# Side-chain changes in a nanobody designed against a putative transcriptional regulator

The target is a putative transcriptional regulator from Cyanobacteriota.

Target sequence: MPQESDKRLTPADLRQRTGLTQVHFAISIGKSPSTITKWEARSSLPRGTPSEIKRMCEAYKCTLDELIEAFEGIDIEPE

Starting nanobody, numbered sequentially along the chain: QVQLQESGGGLVQPGGSLRLSCAASGRTSGAIRVSWFRQAPGKEREFVAVAYLVTGITFYADSVQGRFTVSRDDAKNTVYLQMNSLKPEDTAVYYCAIRVRGRDGRYYDYWGQGTQVTVSA

The predicted pose of the binder on its target:
Amino acid sequence: MPQESDKRLTPADLRQRTGLTQVHFAISIGKSPSTITKWEARSSLPRGTPSEIKRMCEAYKCTLDELIEAFEGIDIEPE
Amino acid sequence: QVQLQESGGGLVQPGGSLRLSCAASGRTSGAIRVSWFRQAPGKEREFVAVAYLVTGITFYADSVQGRFTVSRDDAKNTVYLQMNSLKPEDTAVYYCAIRVRGRDGRYYDYWGQGTQVTVSA
């Protein structure tokens, strides 16, 4: 079966769907704009309590699986 | 386990259209996204399109952007690839794949067997 990588979902894709700039998105979830910039440059990962992670999913309007894929990638189990 | 079956391939003239179907059966709970890939003879398989099933997010390869559209019918557990303005370079076997989060919390991809699309004058 194919070995070619899928096109990856990214944190920028998730944010852009909201229609908000990095600055406005940061405000909406109580983070600094530099935090969002670092997330989208993949130079840092979000960390937080389960409720904080849920809030991120709500703000991005995405599922947890989509959040994980966007920020970390998903390791696919071999058959 | 999930089984996928593609259908809707065939012979079409340049500029024509086809709609491919990817029908899923088995344990589809936990399905995250459905992707389309294609493989032309002598070439590596390449990404075509993906649709995320909860949010509706879609992405397309640059070579098909604006010509191909993914849609779905949840009642039938089927994802479609509408292919318009077909070109000879679209000739390939088209495969769908589904990404699923299993009950163990791990992620699995399942693949269909493929359907042939031939674009020829």

All structures and binding effects described here are computed rather than measured.

## Trial 1. F59E and D109F

Binder F59 lies against target K7, L9 and D13, and binder D109 against target I76. In the F59E/D109F variant, predicted recognition of the target is far poorer than in the starting design. No reliable complex emerges. Glutamate may both sacrifice aromatic packing and repel D13, but the two changes cannot be separated.

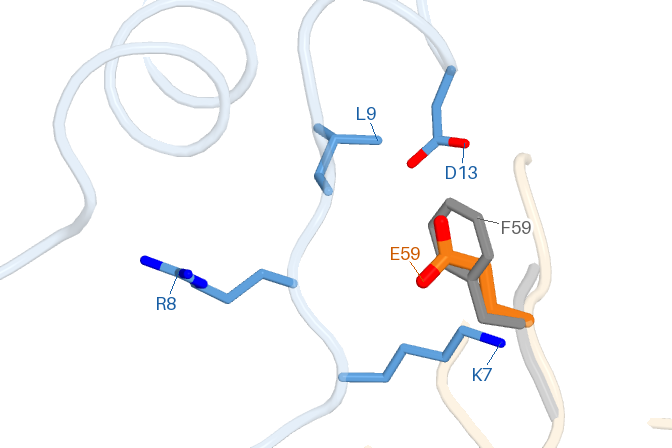
F59E overlaid on the earlier pose near target K7, L9 and D13, with the old side chain gray, the new one orange and target residues blue. Here and below, any dashes link polar atoms that lie close in one sampled model; the description keeps to bonds found in a majority of the models.

## Trial 2. S35N and Y52G

Binder S35 has no stable target contact, whereas Y52 touches target L9, E66 and E69 and hydrogen-bonds to E69. With S35N and Y52G, the nanobody is expected to bind much less strongly. Its placement becomes uncertain, plausibly because glycine leaves a gap where the ring was, although S35N may contribute.

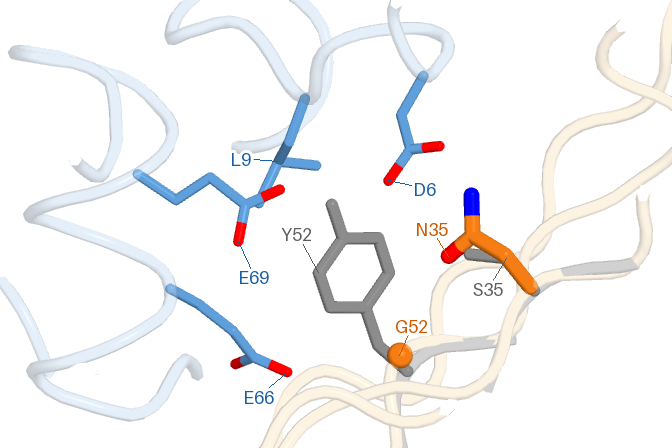
Y52G and S35N overlaid on the earlier pose near target L9, E66 and E69.

## Trial 3. R99N

R99, in the binder's CDR3 loop, forms a salt bridge with target E69 and rests against I76. The predicted effect of R99N on binding is about neutral, and the change is not kept. Asparagine only grazes target I74 and I76, but the pose shifts and CDR2 gains contacts with target E66 and R17, which may compensate.

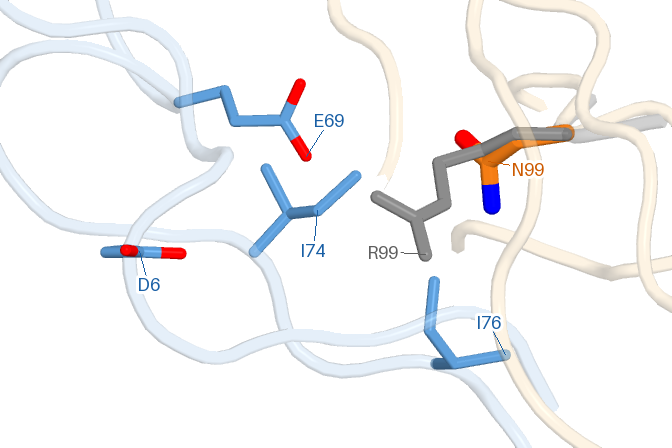
R99N with target E69, I74 and I76.

## Trial 4. I32Y and F59Y

Binder I32, in CDR1, touches target D65, while F59, in CDR2, covers target K7, L9 and D13. In the model, the I32Y/F59Y variant looks like a better binder than the starting design, and both changes are carried forward.

In a shifted pose, Y32 adds packing and a hydrogen bond with target E69. Y59 retains the ring's contacts and hydrogen-bonds to target D13 and the R8 backbone, and binder Y52 gains a bond to the target L9 backbone. Tyrosine probably suits these sites by combining a broad surface with a hydroxyl, though neither change can be credited alone.

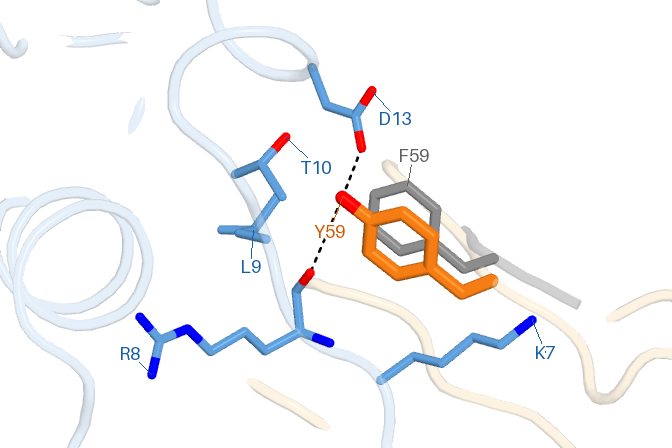
F59Y with target K7, R8, L9 and D13.

## Trial 5. V54P and T55I

Binder V54 touches target T63, and binder T55 touches target R17, C62 and E66. Both backbones hydrogen-bond to E66, as does the threonine hydroxyl. In the V54P/T55I variant, the computed interaction is greatly weakened. No dependable pose results. Proline lacks an amide hydrogen to offer E66, and isoleucine may fit poorly, so either could be responsible.

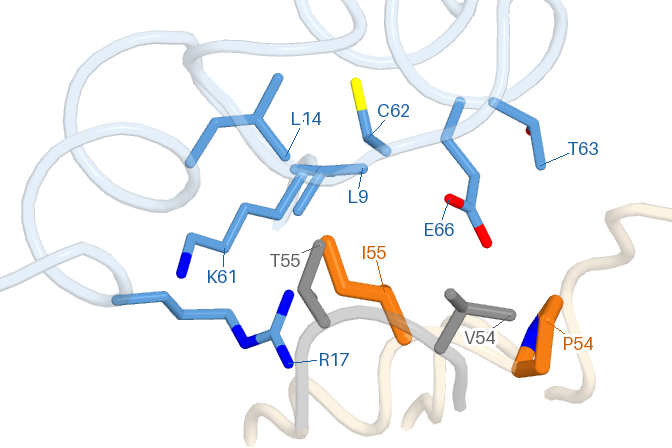
T55I and V54P with target R17, C62, T63 and E66.

## Trial 6. T55V

Binder T55 sits against target R17, C62 and E66, with its hydroxyl bonded to E66. In the T55V variant, predicted recognition improves over the best design so far, and the change is kept.

Valine gives up the hydroxyl bond but reaches target L9 and L14. Its backbone bonds to R17 and E66, and the backbones of binder L53 and G56 gain bonds to E66 and R17, respectively. A nonpolar side chain of threonine's size likely suits the leucine-lined site and seats the loop better.

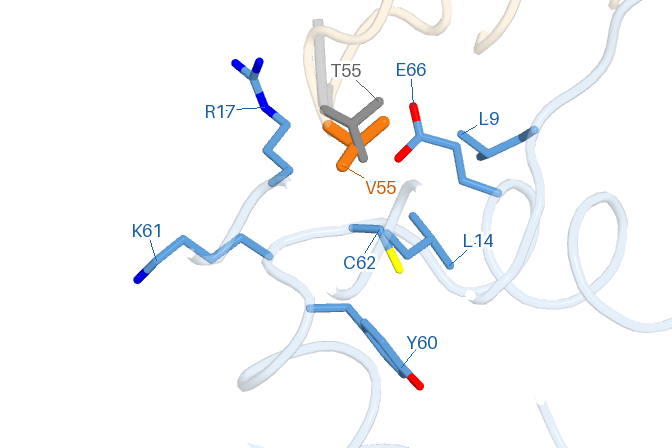
T55V with target L9, L14, R17, C62 and E66.

## Trial 7. V50T, V54T, G56W and D109G

Binder V50 grazes target K7, V54 contacts target T63 and E66, the G56 backbone bonds to target R17, and D109 touches target I76. With V50T, V54T, G56W and D109G, the nanobody is predicted to bind more strongly, and all four are carried forward.

T54 preserves valine's contacts, T50 has no lasting contact, and W56 and G109 only brush the target. Binder Y32 reaches target I74, but its hydrogen bond and the R99 salt bridge to target E69 both disappear. These contacts do not explain the gain.

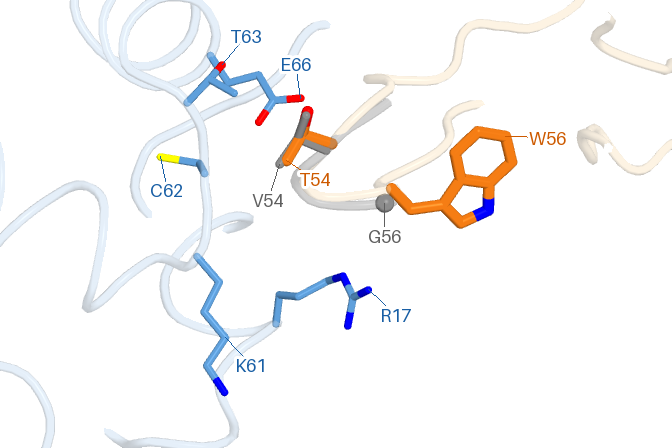
V54T and G56W with target R17, T63 and E66.

## Trial 8. R106W

Binder R106 rests against target E77. The computed effect of R106W on binding is strongly negative. Tryptophan instead meets target I68 and pairs its backbone with I76. The pose shifts, giving binder R99 salt bridges to target E69 and D75 but costing packing at binder Y32, R99 and R101. The bulky ring may draw CDR3 into a less favorable arrangement.

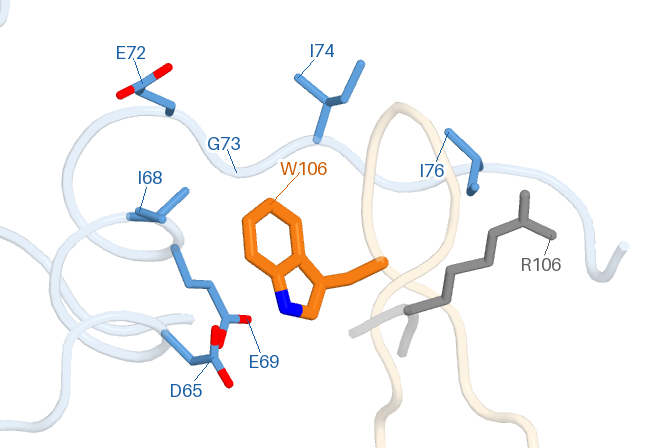
R106W near target I68 and I76, with the old binder overlaid on the new pose.

## Trial 9. V55L

Binder V55 nestles among target L9, L14, C62 and E66. In the model, the V55L variant looks like a much worse binder than the best design so far. Leucine touches target R17 but loses L14 and the backbone bond to E66, and binder Y32 and Y52 also lose packing. The longer side chain probably props the interface open.

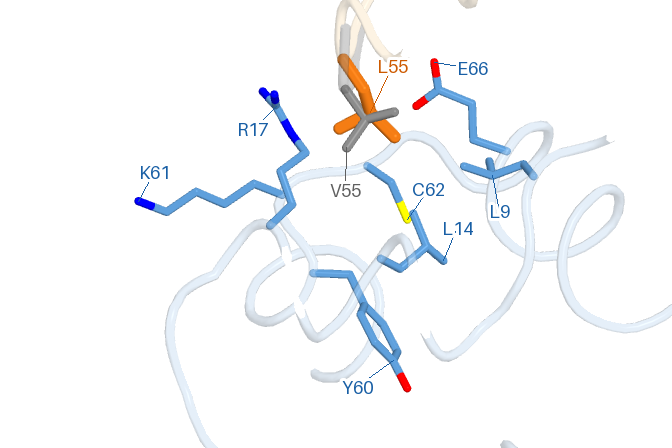
V55L with target L9, L14, R17, C62 and E66.

## Trial 10. V55T and Y108P

Binder V55 contacts target L9, L14, C62 and E66, and binder Y108 lies against target E77. In the V55T/Y108P variant, the predicted interaction is greatly weakened. Threonine regains its hydroxyl bond to E66 but leaves both leucines. Proline makes no stable contact, and binder Y107 loses its backbone pairing with E77. Both changes probably cost something.

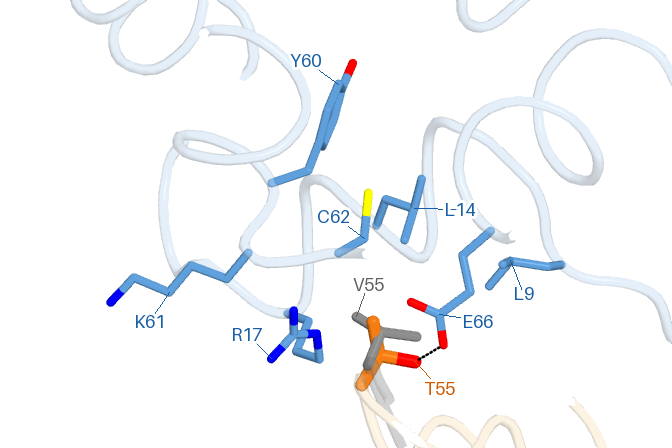
V55T with target L9, L14, C62 and E66.

## Trial 11. R33M

Binder R33 forms salt bridges with target E4 and E69. In the R33M variant, predicted recognition about equals that of the best design so far, which stays unchanged. Methionine finds no steady partner, and binder V55 loses contact with target L9. The salt bridges may contribute little once the cost of stripping water from the charges is paid.

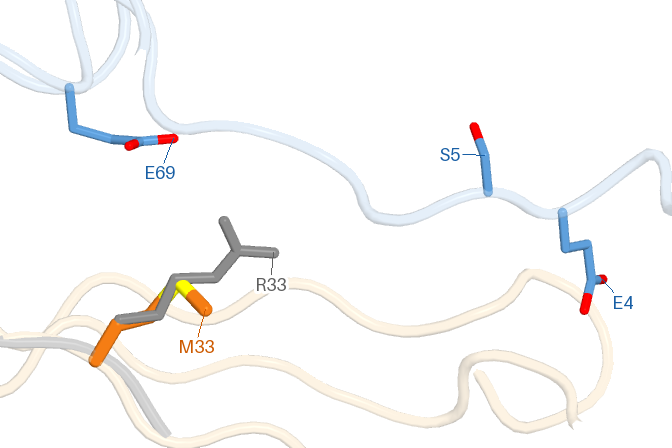
R33M with target E4, S5 and E69.

## Trial 12. Y59V and R106S

Binder Y59 covers target K7, R8, L9 and D13, and binder R106 touches target E77. With Y59V and R106S, the nanobody is expected to bind far less strongly. It cannot be placed reliably on the target. Valine's lack of both ring and hydroxyl is a plausible cause, but the share of R106S is unknown.

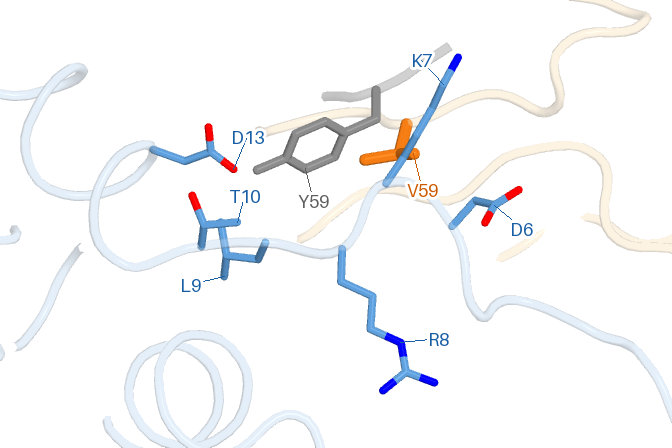
Y59V with target K7, R8, L9 and D13.

## Trial 13. Y52F

Binder Y52 lies among target L9, E66 and E69, hydrogen-bonding to the L9 backbone and to E69. The predicted effect of Y52F on binding is negative. Phenylalanine keeps the packing but loses both bonds, and binder V55 slips off L9. Since only the hydroxyl is removed, its link between the target's loop and helix likely matters.

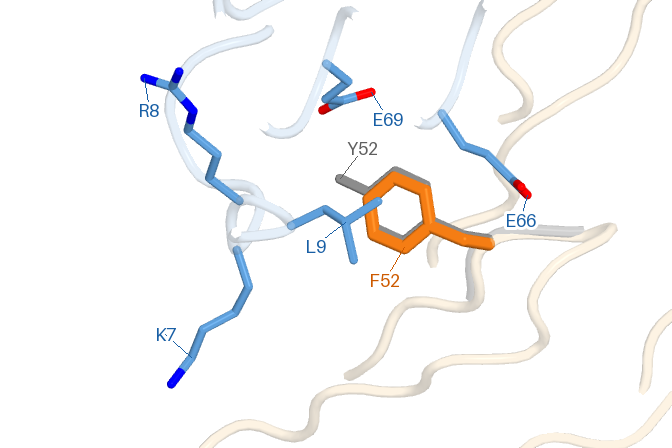
Y52F with target L9, E66 and E69.

## Trial 14. Y32F, Y52N, Y107F and Y108S

Binder Y32 touches target D65, E69 and I74, and Y52 links target L9 and E69. Binder Y107 hydrogen-bonds to D65, touches I74 and pairs backbones with target E77, which Y108 also contacts. In the model, the Y32F/Y52N/Y107F/Y108S variant looks like a much worse binder than the best design so far. No trustworthy complex forms. The lost rings and hydroxyls are the likely cause, with no single change isolated.

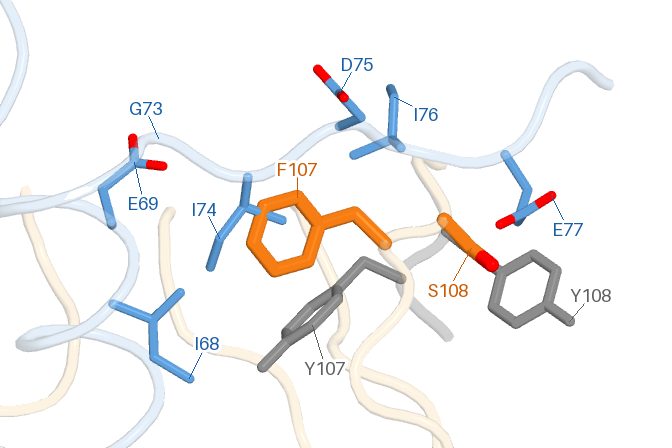
Y107F and Y108S overlaid on the earlier pose near target I74, I76 and E77.

## Trial 15. T54V and V55T

Binder T54 contacts target T63 and E66, and V55 contacts target L9, L14, C62 and E66. In the T54V/V55T variant, the computed interaction is greatly weakened. Position 54 keeps its contacts, whereas T55 trades the leucines for a hydroxyl bond to E66, and binder L53 loses its backbone bond to E66. Together with trial 6, this points toward position 55, without excluding T54V.

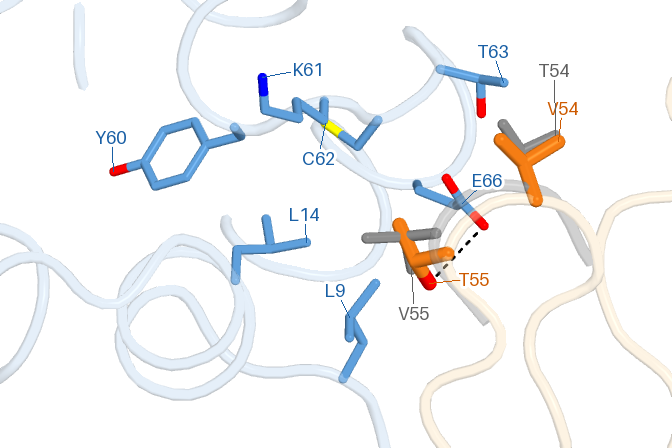
V55T and T54V with target L9, L14, T63 and E66.

## Trial 16. Y107T and Y108Q

Binder Y107 engages target D65, I74 and E77, and Y108 leans on E77. In the Y107T/Y108Q variant, predicted recognition is far poorer than in the best design so far. T107 merely skims target I76, Q108 has no stable contact, and binder R106 leaves E77. Restored bonds from binder Y32 and R99 to target E69 apparently cannot replace this aromatic hold on the target's tail.

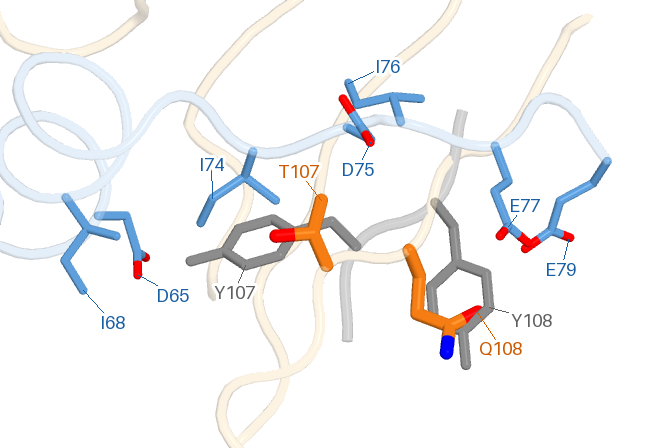
Y107T and Y108Q with target D65, I74, I76 and E77.

## Trial 17. Y32L

Binder Y32 spans target D65, E69 and I74. With Y32L, the nanobody is predicted to bind much less strongly. Leucine touches target D65, E66 and E69 but misses I74. Binder Y52 and L53 lose contacts with E66, and R101 loses packing against D65. A flat ring may fit this acidic helix better than a branched aliphatic group.

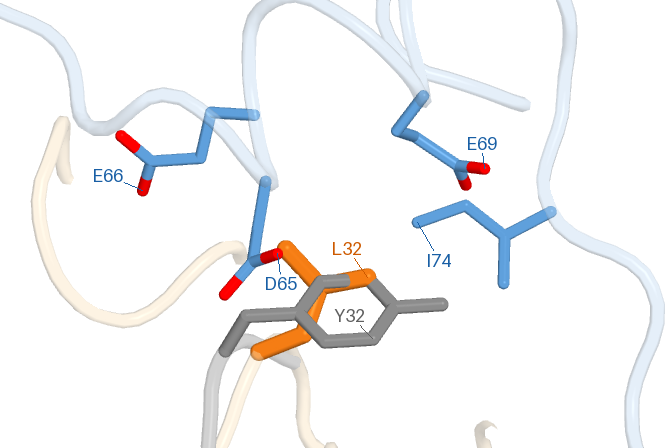
Y32L with target D65, E66, E69 and I74.

## Trial 18. Y59F and G109T

Binder Y59 hydrogen-bonds to target D13 and the R8 backbone, while G109 lightly contacts target I76 and E79. The computed effect of Y59F with G109T on binding is negative. F59 stays against target K7, R8 and L9 but loses both bonds, and T109 has no steady contact. The pose shifts, breaking the bond from binder Y52 to L9. The missing hydroxyl is the likelier cause, though it is not tested alone.

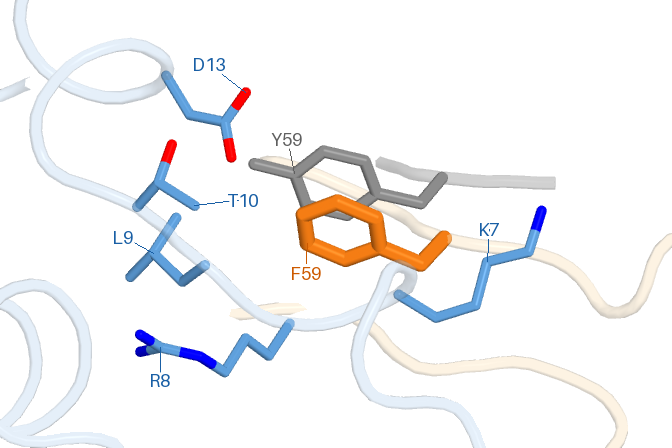
Y59F with target K7, R8, L9 and D13.

## The final design and what the target favors

The best design overall comes from trial 7. It carries I32Y, V50T, V54T, T55V, G56W, F59Y and D109G, has a confidently modelled interface, and is predicted to bind far better than the starting design.

Final sequence: QVQLQESGGGLVQPGGSLRLSCAASGRTSGAYRVSWFRQAPGKEREFVATAYLTVWITYYADSVQGRFTVSRDDAKNTVYLQMNSLKPEDTAVYYCAIRVRGRDGRYYGYWGQGTQVTVSA

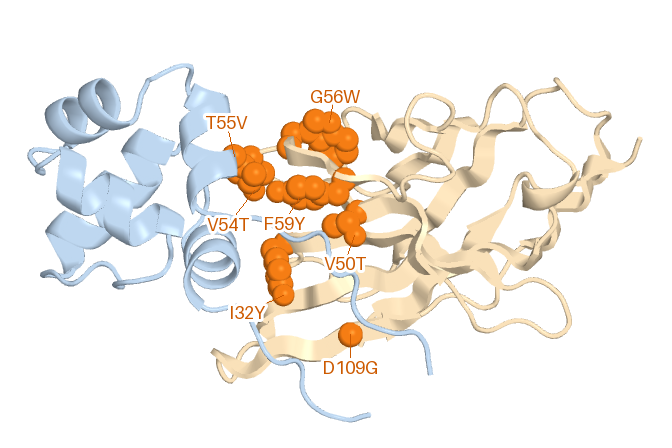
The final complex, with the target pale blue, the binder pale orange and side chains that differ from the start as orange spheres.

The predictions favor a CDR2 that bridges the target's K7–R17 segment and its acidic D65–E69 helix. Binder position 55 does best with compact, nonpolar valine, which reaches target L9 and L14 while the surrounding backbone bonds to E66. Tyrosine is favored at binder positions 52 and 59, offering both packing and hydrogen bonds, with the hydroxyl's value clearest at 52. Binder Y32 covers the helix, and R106, Y107 and Y108 hold the target's tail, although the last two are only changed in combinations.

The salt bridges of binder R33 and R99 each appear dispensable. The predictions argue against threonine or leucine at 55, leucine at 32, tryptophan at 106 and removal of the interface tyrosines, and, less certainly, against proline at 54 or 108, where the nearby backbone bonds to the target.